Nanobody side chains at an ATP synthase subunit interface

The target is the ATP synthase F1 complex delta/epsilon subunit N-terminal domain-containing protein.

Target sequence: MHLEIVTPEASLVSGEVESVTVPGANGPFQMLNNHAAIVSTLVKGEVKFLGNPSIAEGYENKLSKDKDGKWVMEINSGTVQMADNKIIVLAD

Starting nanobody, numbered sequentially along the chain: EVQLVESGGGVVQPGGSLRLSCVASRISVRDSVMAWYRQTPGNQRDWLATILGLGVTKYADSVKGRFTVSRDNAKNTVYLQMNSLRPEDTALYYCRDLITNYWGQGTLVTVSS

Folding the sequences together gives this model.
């Protein structure tokens, strides 16, 4: 599935991933292939994803890796949209 | 290559309305993250509004309630409806595709009596 993480200023992450976990209002939740279409508000927390997507030049220091090899990016708030195996995270 | 062409700018009195258009080519506005910005001389471009494919919209506090972003997928066009215009809304207005990082050339809006 394809992940885009965008802010008002730039697209930060773009590419293919195996999983995405986002900080939903009722707790973290994970999205996998064939997930139903969803729009959800995100709270302060971590966006985690497994894969090797492209990271925008100059933004590599905003991401880290956890012990399981997942990329981790902290956000203050946002919105996630998933449809047709494409995930867009609009992060604040 | 992606092209974005803004139009609809002009001169309007305070309290008036304008509708800006952004016609896209080589991308689908339905499948992208489209946004509007404005710029006054000597200042950075200010974000105004964003629209996503499933109808998610987000606005800067300075324009919330006065501006509405929308799109027409059949015309591959994004709109900015601007109501209750004020002199401080005078600026060059740009649309942008955040996925490809392409900008239009801008359309000038002047609000003056």
């Amino acid at each position: 599935m394809h992940l885009e993480i965008v802010t008002p200023e730039a697209s930060l992450v773009s590419g293919e991933v195996e999983s995405v976990t986002v900080p939903g209002a009722n707790g973290p939740f994970q999205m996998l292939n064939n997930h139903a279409a969803i729009v959800s508000t995100l709270v302060k927390g971590e966006v985690k994803f497994l894969g090797n997507p492209s990271i925008a030049e100059g933004y590599e220091n905003k991401l880290s890796k956890d012990k399981d090899g997942k990329w981790v990016m902290e956000i203050n708030s946002g919105t996630v949209q998933m449809a047709d195996n494409k995930i867009i995270v609009l992060a604040d | 290559e992606v092209q974005l062409v803004e139009s609809g700018g002009g001169v309007v009195q305070p309290g008036g309305s304008l509708r800006l258009s952004c016609v896209a080519s080589r991308i689908s506005v339905r499948d992208s993250v489209m946004a509007w910005y404005r710029q006054t001389p000597g200042n950075q471009r200010d974000w105004l509004a964003t629209i996503l494919g499933l109808g998610v919209t987000k606005y800067a506090d300075s324009v919330k309630g006065r501006f509405t972003v929308s799109r027409d997928n059949a015309k591959n066009t994004v709109y900015l409806q601007m109501n209750s215009l004020r002199p401080e809304d005078t600026a060059l207005y740009y649309c942008r595709d955040l996925i490809t990082n392409y900008w239009g050339q801008g359309t000038l809006v002047t609000v003056s009596s």

Every structure and outcome here is a computer prediction, not a laboratory measurement.

What does L98I do in the binder's CDR3, where Leu98 rests against the target's Ala10? Predicted affinity rises, and this candidate becomes the baseline. Ile98 keeps that contact and also reaches the target's Val6 and Ser11. Isoleucine branches closer to the backbone than leucine, which probably suits the shape of this patch.

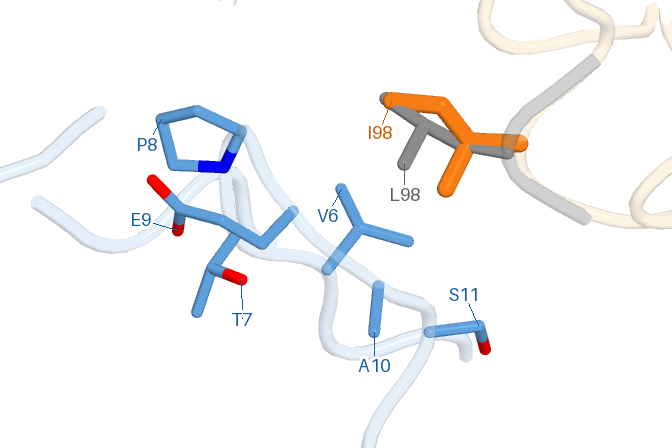
L98I near target Val6, Ala10 and Ser11, with the old side chain gray, the new one orange and target residues blue. In every panel, a dashed line is a polar contact in that particular model; the description keeps to bonds found in a majority of the models.

How does V33W/L52V fare, given that Val33 in CDR1 contacts the target's Val6 and Ile88, and Leu52 in CDR2 its Gln81 and Ile88? Computed binding goes down sharply, and no reliable complex is predicted. Tryptophan may crowd the interface or valine may leave a gap, but this pair cannot separate the two.

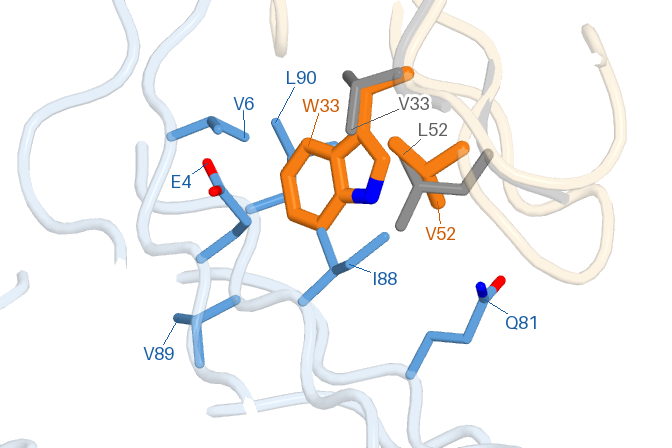
V33W/L52V laid onto the baseline's pose, near target Val6, Gln81 and Ile88.

What about D31E/L54I? The binder's Asp31 only grazes the target's Lys86, while Leu54 lies against its Val39 and Gln81 and makes a backbone hydrogen bond to Gln81. The candidate scores below the baseline. Glu31 gains a backbone hydrogen bond to Lys86, and Ile54 keeps its own bond but stops packing against Gln81. The binder's Thr50 and Val56 also lose hold of target Leu90 and Val39, respectively, suggesting a looser CDR2.

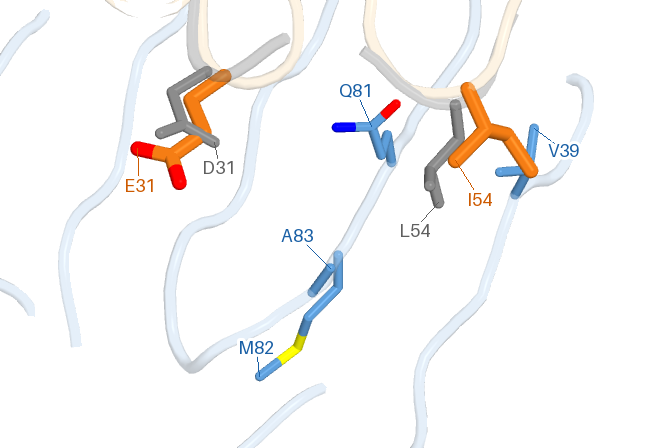
D31E/L54I, with target Val39, Gln81, Met82 and Ala83.

What happens with L52D/G53N, where Leu52 leans on the target's Gln81 and Ile88 and Gly53 just brushes Gln81? Predicted binding is far weaker, with no dependable docking arrangement. Burying a charge beside Ile88 could be costly, as could adding a side chain at position 53, and either might be responsible.

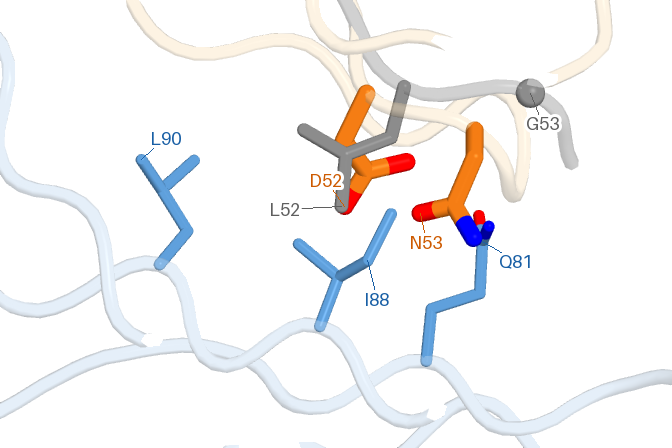
L52D/G53N laid onto the baseline's pose, near target Gln81, Ile88 and Leu90.

How does L54N affect a position that packs against the target's Val39 and Gln81? Predicted affinity falls steeply, and the binder's placement becomes uncertain. Asparagine is close to leucine in size and could still make the backbone hydrogen bond, so the missing ingredient is probably the nonpolar surface.

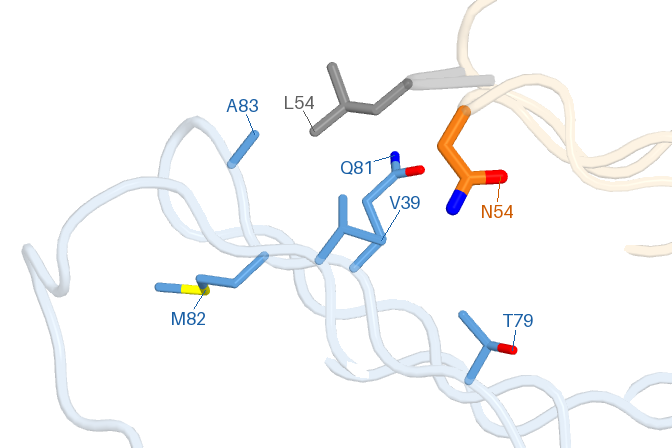
L54N, with target Val39, Thr79 and Gln81.

Where does L52Q/K58R land? Leu52 touches the target's Gln81 and Ile88, and Lys58, also in CDR2, lies on its Leu90 and forms a salt bridge with its Asp92. The candidate scores far below the baseline. Arg58 preserves the lysine's contacts, while Gln52 hydrogen-bonds to Gln81 and packs against it and Leu90, but leaves Ile88. Losing that hydrophobic contact is a plausible cause, though neither replacement is tested alone.

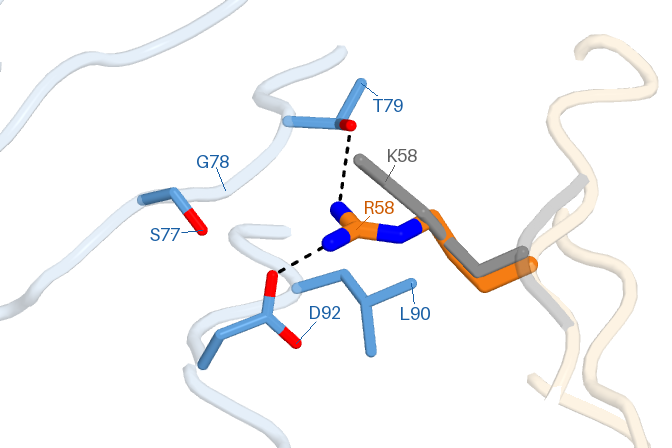
K58R, with target Thr79, Leu90 and Asp92.

What follows from G53A, at the glycine that skims the target's Gln81? Predicted affinity decreases. Ala53 is still only marginally in contact, and the binder's Val56 comes away from target Thr79. Glycine allows backbone angles that other residues resist, so even a methyl group may reshape this loop.

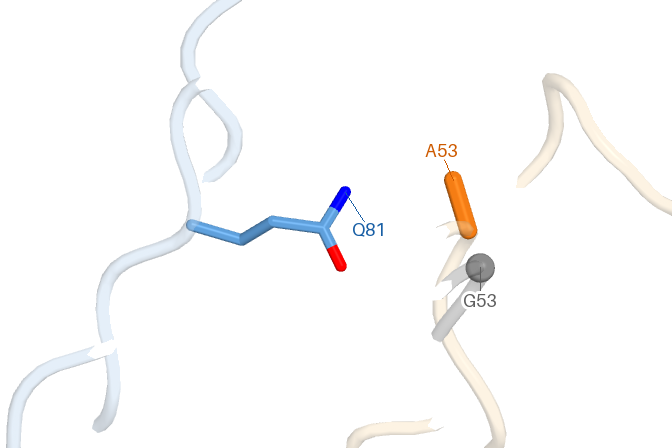
G53A beside target Gln81.

What does D31E do alone, given Asp31's faint contact with the target's Lys86? Computed binding stays about the same, and the baseline is kept. Glu31 makes the backbone hydrogen bond to Lys86 without evident benefit. This points to L54I as the likely source of the loss when the two are combined.

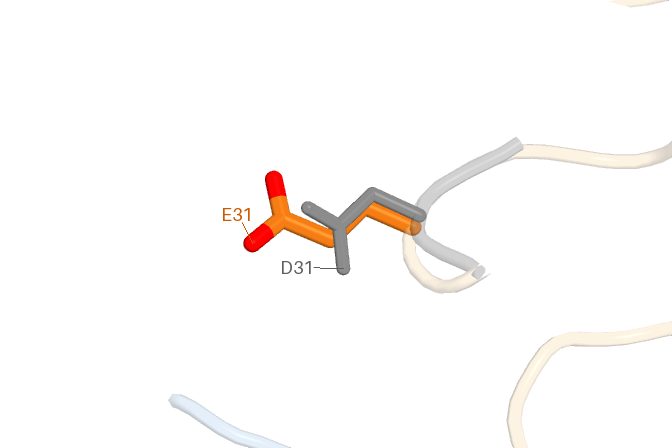
D31E, with no target residue close enough to be drawn.

How does G53L compare with a glycine that hardly meets the target's Gln81? Predicted binding is weaker. Leu53 reaches target Ile88, but the binder's Leu52 loses that same partner, while its Val56 and Ile98 leave target Thr79 and Ser11, respectively. The new side chain seems to displace existing packing.

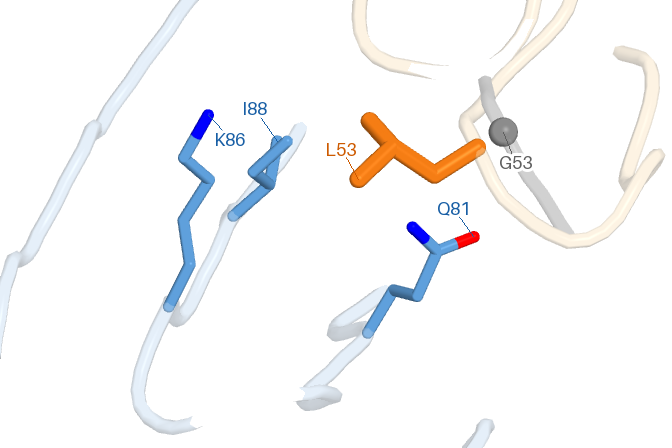
G53L, with target Gln81, Lys86 and Ile88.

And what of G53Y, an aromatic ring in place of that same light touch on the target's Gln81? Computed binding goes down a long way. Yet Tyr53 packs against target Ile88 and hydrogen-bonds to the backbone of Lys86, and the binder's Val56 picks up target Gln81. These contacts do not explain the drop, although the loop may again be missing its glycine.

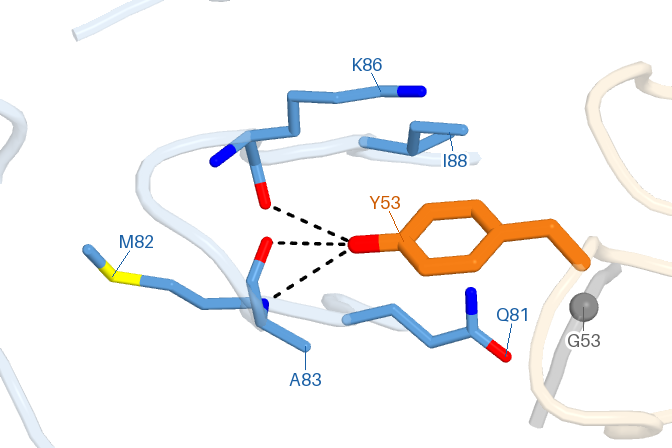
G53Y, with target Gln81, Lys86 and Ile88.

What is the effect of V33F, where the valine sits against the target's Val6 and Ile88? Predicted affinity falls sharply, and no trustworthy pose emerges. Phenylalanine is hydrophobic too, so size is the likelier problem, which would also fit the earlier candidate containing Trp33.

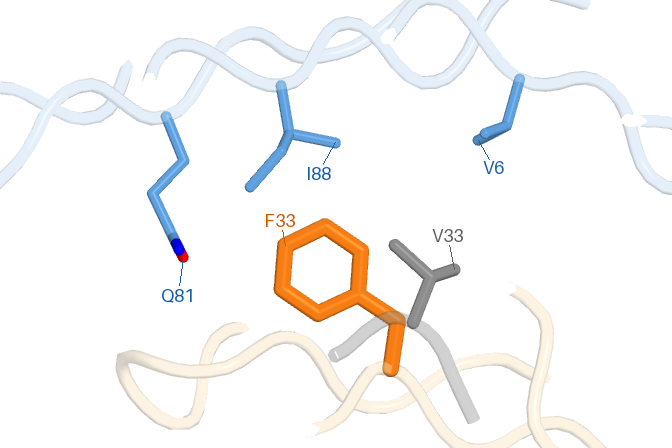
V33F, with target Val6, Gln81 and Ile88.

How does V56L/I98V turn out? Val56 in CDR2 touches the target's Val39 and Thr79, and Ile98 covers its Val6, Ala10 and Ser11. This candidate scores far below the baseline. Leu56 retains only Thr79 and Val98 only Val6. Both sites lose packing despite staying hydrophobic, so either replacement could contribute.

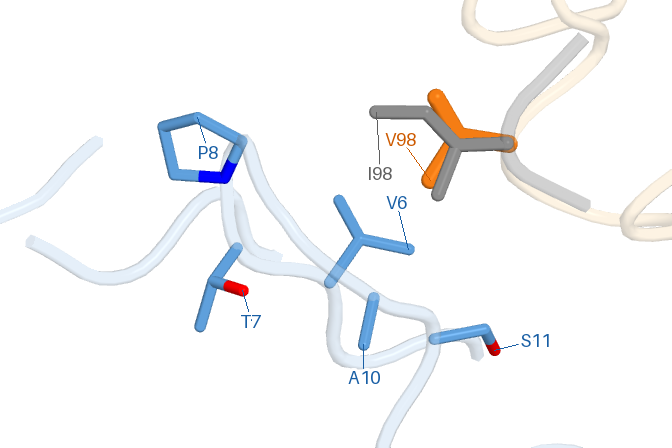
I98V, with target Val6, Ala10 and Ser11.

What if I98S alone changes the residue spanning the target's Val6, Ala10 and Ser11? Predicted binding is much weaker. Ser98 scarcely reaches Val6 and Ser11, and the binder's Arg96 loses its hydrogen bond to the backbone of target Glu9. A small polar side chain probably leaves this patch unfilled and CDR3 less well seated.

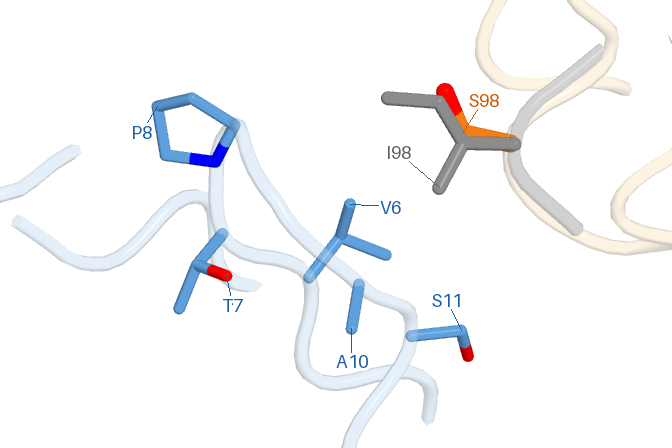
I98S, with target Val6, Ala10 and Ser11.

What comes of R96I, at the CDR3 arginine that hydrogen-bonds to the backbone of the target's Glu9? Predicted affinity decreases. Ile96, whose side chain cannot donate a hydrogen bond, finds no lasting partner. The binder's Ile98 trades target Ser11 for Glu9, its Tyr37 loses a hydrogen bond to the backbone of target Pro8, and its Thr50 leaves target Leu90. Arginine may help position the wider interface.

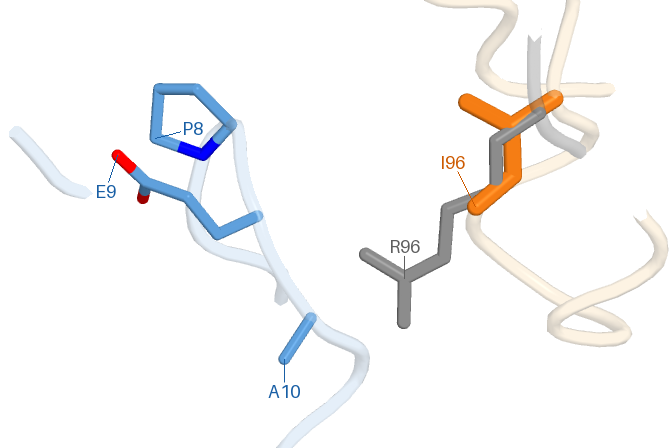
R96I, with target Pro8, Glu9 and Ala10.

How does R96K behave at this link to the target's Glu9 backbone? Computed binding goes down. Lys96 keeps the charge and the hydrogen bond, yet the binder's Thr50 and Ile98 again lose target Leu90 and Ser11, respectively. Arginine's longer reach and flat guanidinium group may set a geometry that neither substitute reproduces.

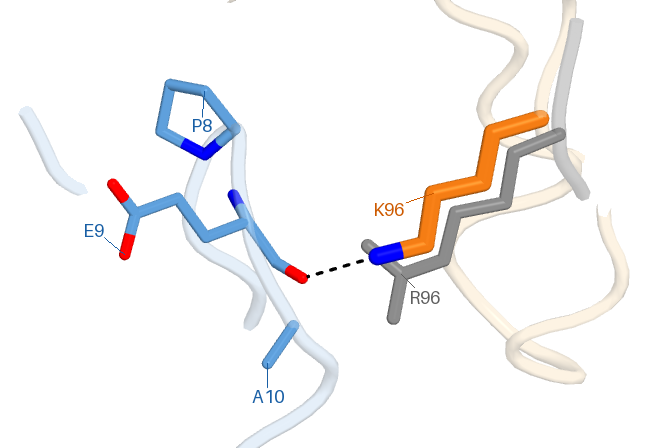
R96K, with target Pro8, Glu9 and Ala10.

What does D31G/T50V bring, with Asp31 at the fringe of the target's Lys86 and Thr50, in CDR2, resting on its Leu90? Predicted affinity increases, and the pair is carried into the new baseline. Gly31 makes a backbone hydrogen bond to Lys86, Val50 only grazes Leu90, and the binder's Ile98 gains target Pro8. Glycine may relax CDR1, or valine may suit the nonpolar surroundings better than threonine. Neither is isolated, and the similar bond made by Glu31 brings no gain.

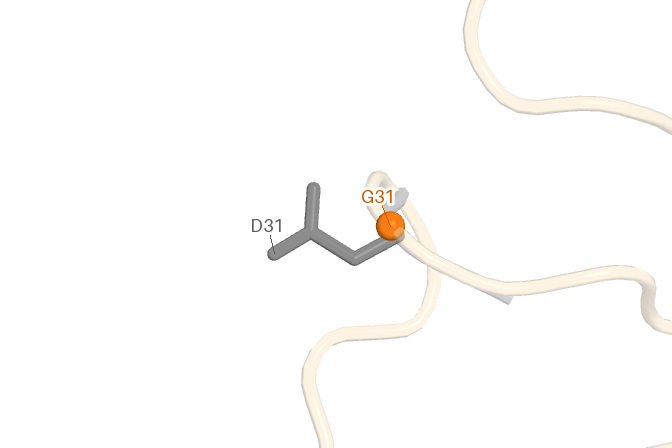
D31G, with no target residue close enough to be drawn.

What happens when K58W replaces the lysine that lies on the target's Leu90 and pairs with its Asp92? The candidate scores above the baseline and takes its place. The salt bridge is gone, but Trp58 spreads across target Pro8, Gly78, Leu90, Ala91 and Asp92 and hydrogen-bonds to Thr79. The binder's Val50 also gains Pro8. A broad ring that can both pack and donate a hydrogen bond appears to be worth more here than the charge pair.

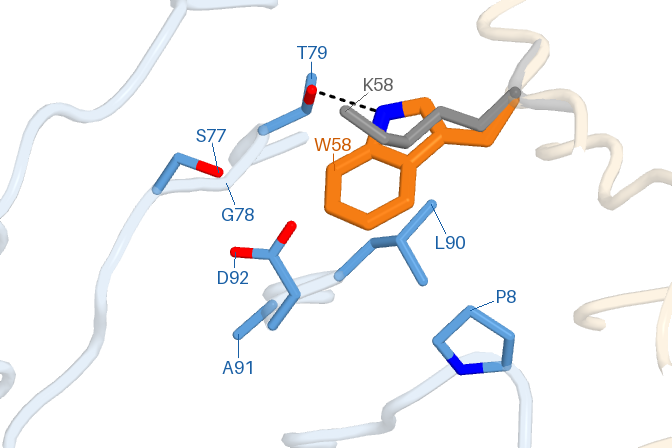
K58W, with target Pro8, Gly78, Thr79, Leu90, Ala91 and Asp92.

How does R30G/W58K compare, when Arg30 in CDR1 has no persistent partner and Trp58 covers the target's surface from Pro8 to Asp92? Predicted affinity falls steeply. Gly30 likewise stays out of steady contact. Lys58 returns to Leu90 and the Asp92 salt bridge, while the binder's Val50 loses target Pro8 and Leu90. Removing the tryptophan probably explains at least part of the loss, but R30G may contribute.

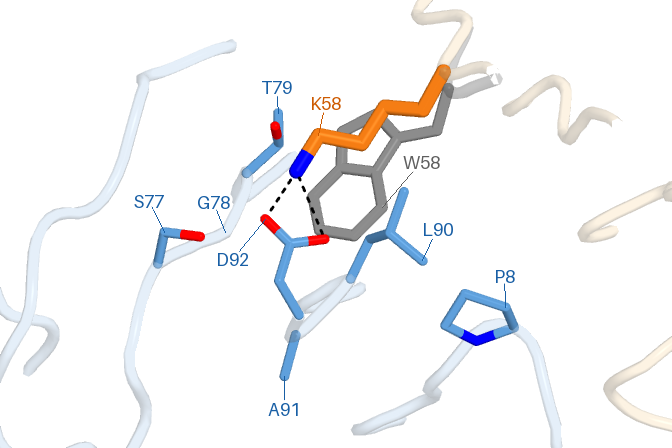
W58K, with target Pro8, Gly78, Thr79, Leu90, Ala91 and Asp92.

The best design overall carries D31G/T50V/K58W/L98I. Its predicted binding is far stronger than the starting nanobody's, and its interface is modelled with confidence.

Final sequence: EVQLVESGGGVVQPGGSLRLSCVASRISVRGSVMAWYRQTPGNQRDWLAVILGLGVTWYADSVKGRFTVSRDNAKNTVYLQMNSLRPEDTALYYCRDIITNYWGQGTLVTVSS

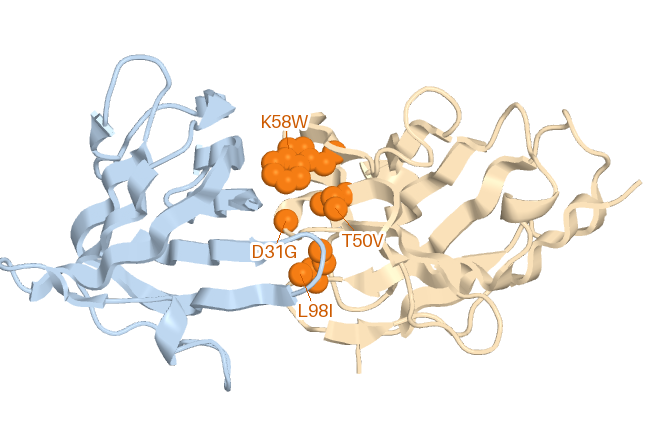
The final complex, with the target pale blue, the binder pale orange and the side chains that differ from the start as orange spheres.

For this target, the predictions favor closely fitted hydrophobic side chains supported by hydrogen bonds, several involving backbone atoms. In CDR2, they favor Trp58 over the target's Pro8, Thr79 and Leu90, and Leu54 against its Val39 and Gln81. The binder's Val50, Leu52 and Val56 complete that surface, though they are varied only in pairs with other replacements. In CDR3, they favor Ile98 on target Val6, Pro8, Ala10 and Ser11, with Arg96 bonded to the Glu9 backbone. In CDR1, compact Val33 suits target Val6 and Ile88, and Gly31 offers its backbone to Lys86. The binder's Tyr37 and Trp47 at target Pro8, and its Ile99 at target Glu4, remain untested contacts.

The predictions argue against aromatic bulk at binder position 33, a side chain at 53, polar residues at 54 and 98 and probably 52, and even lysine at 96. Similar chemistry does not guarantee a similar fit, and a new contact is best judged alongside what happens to its neighbors.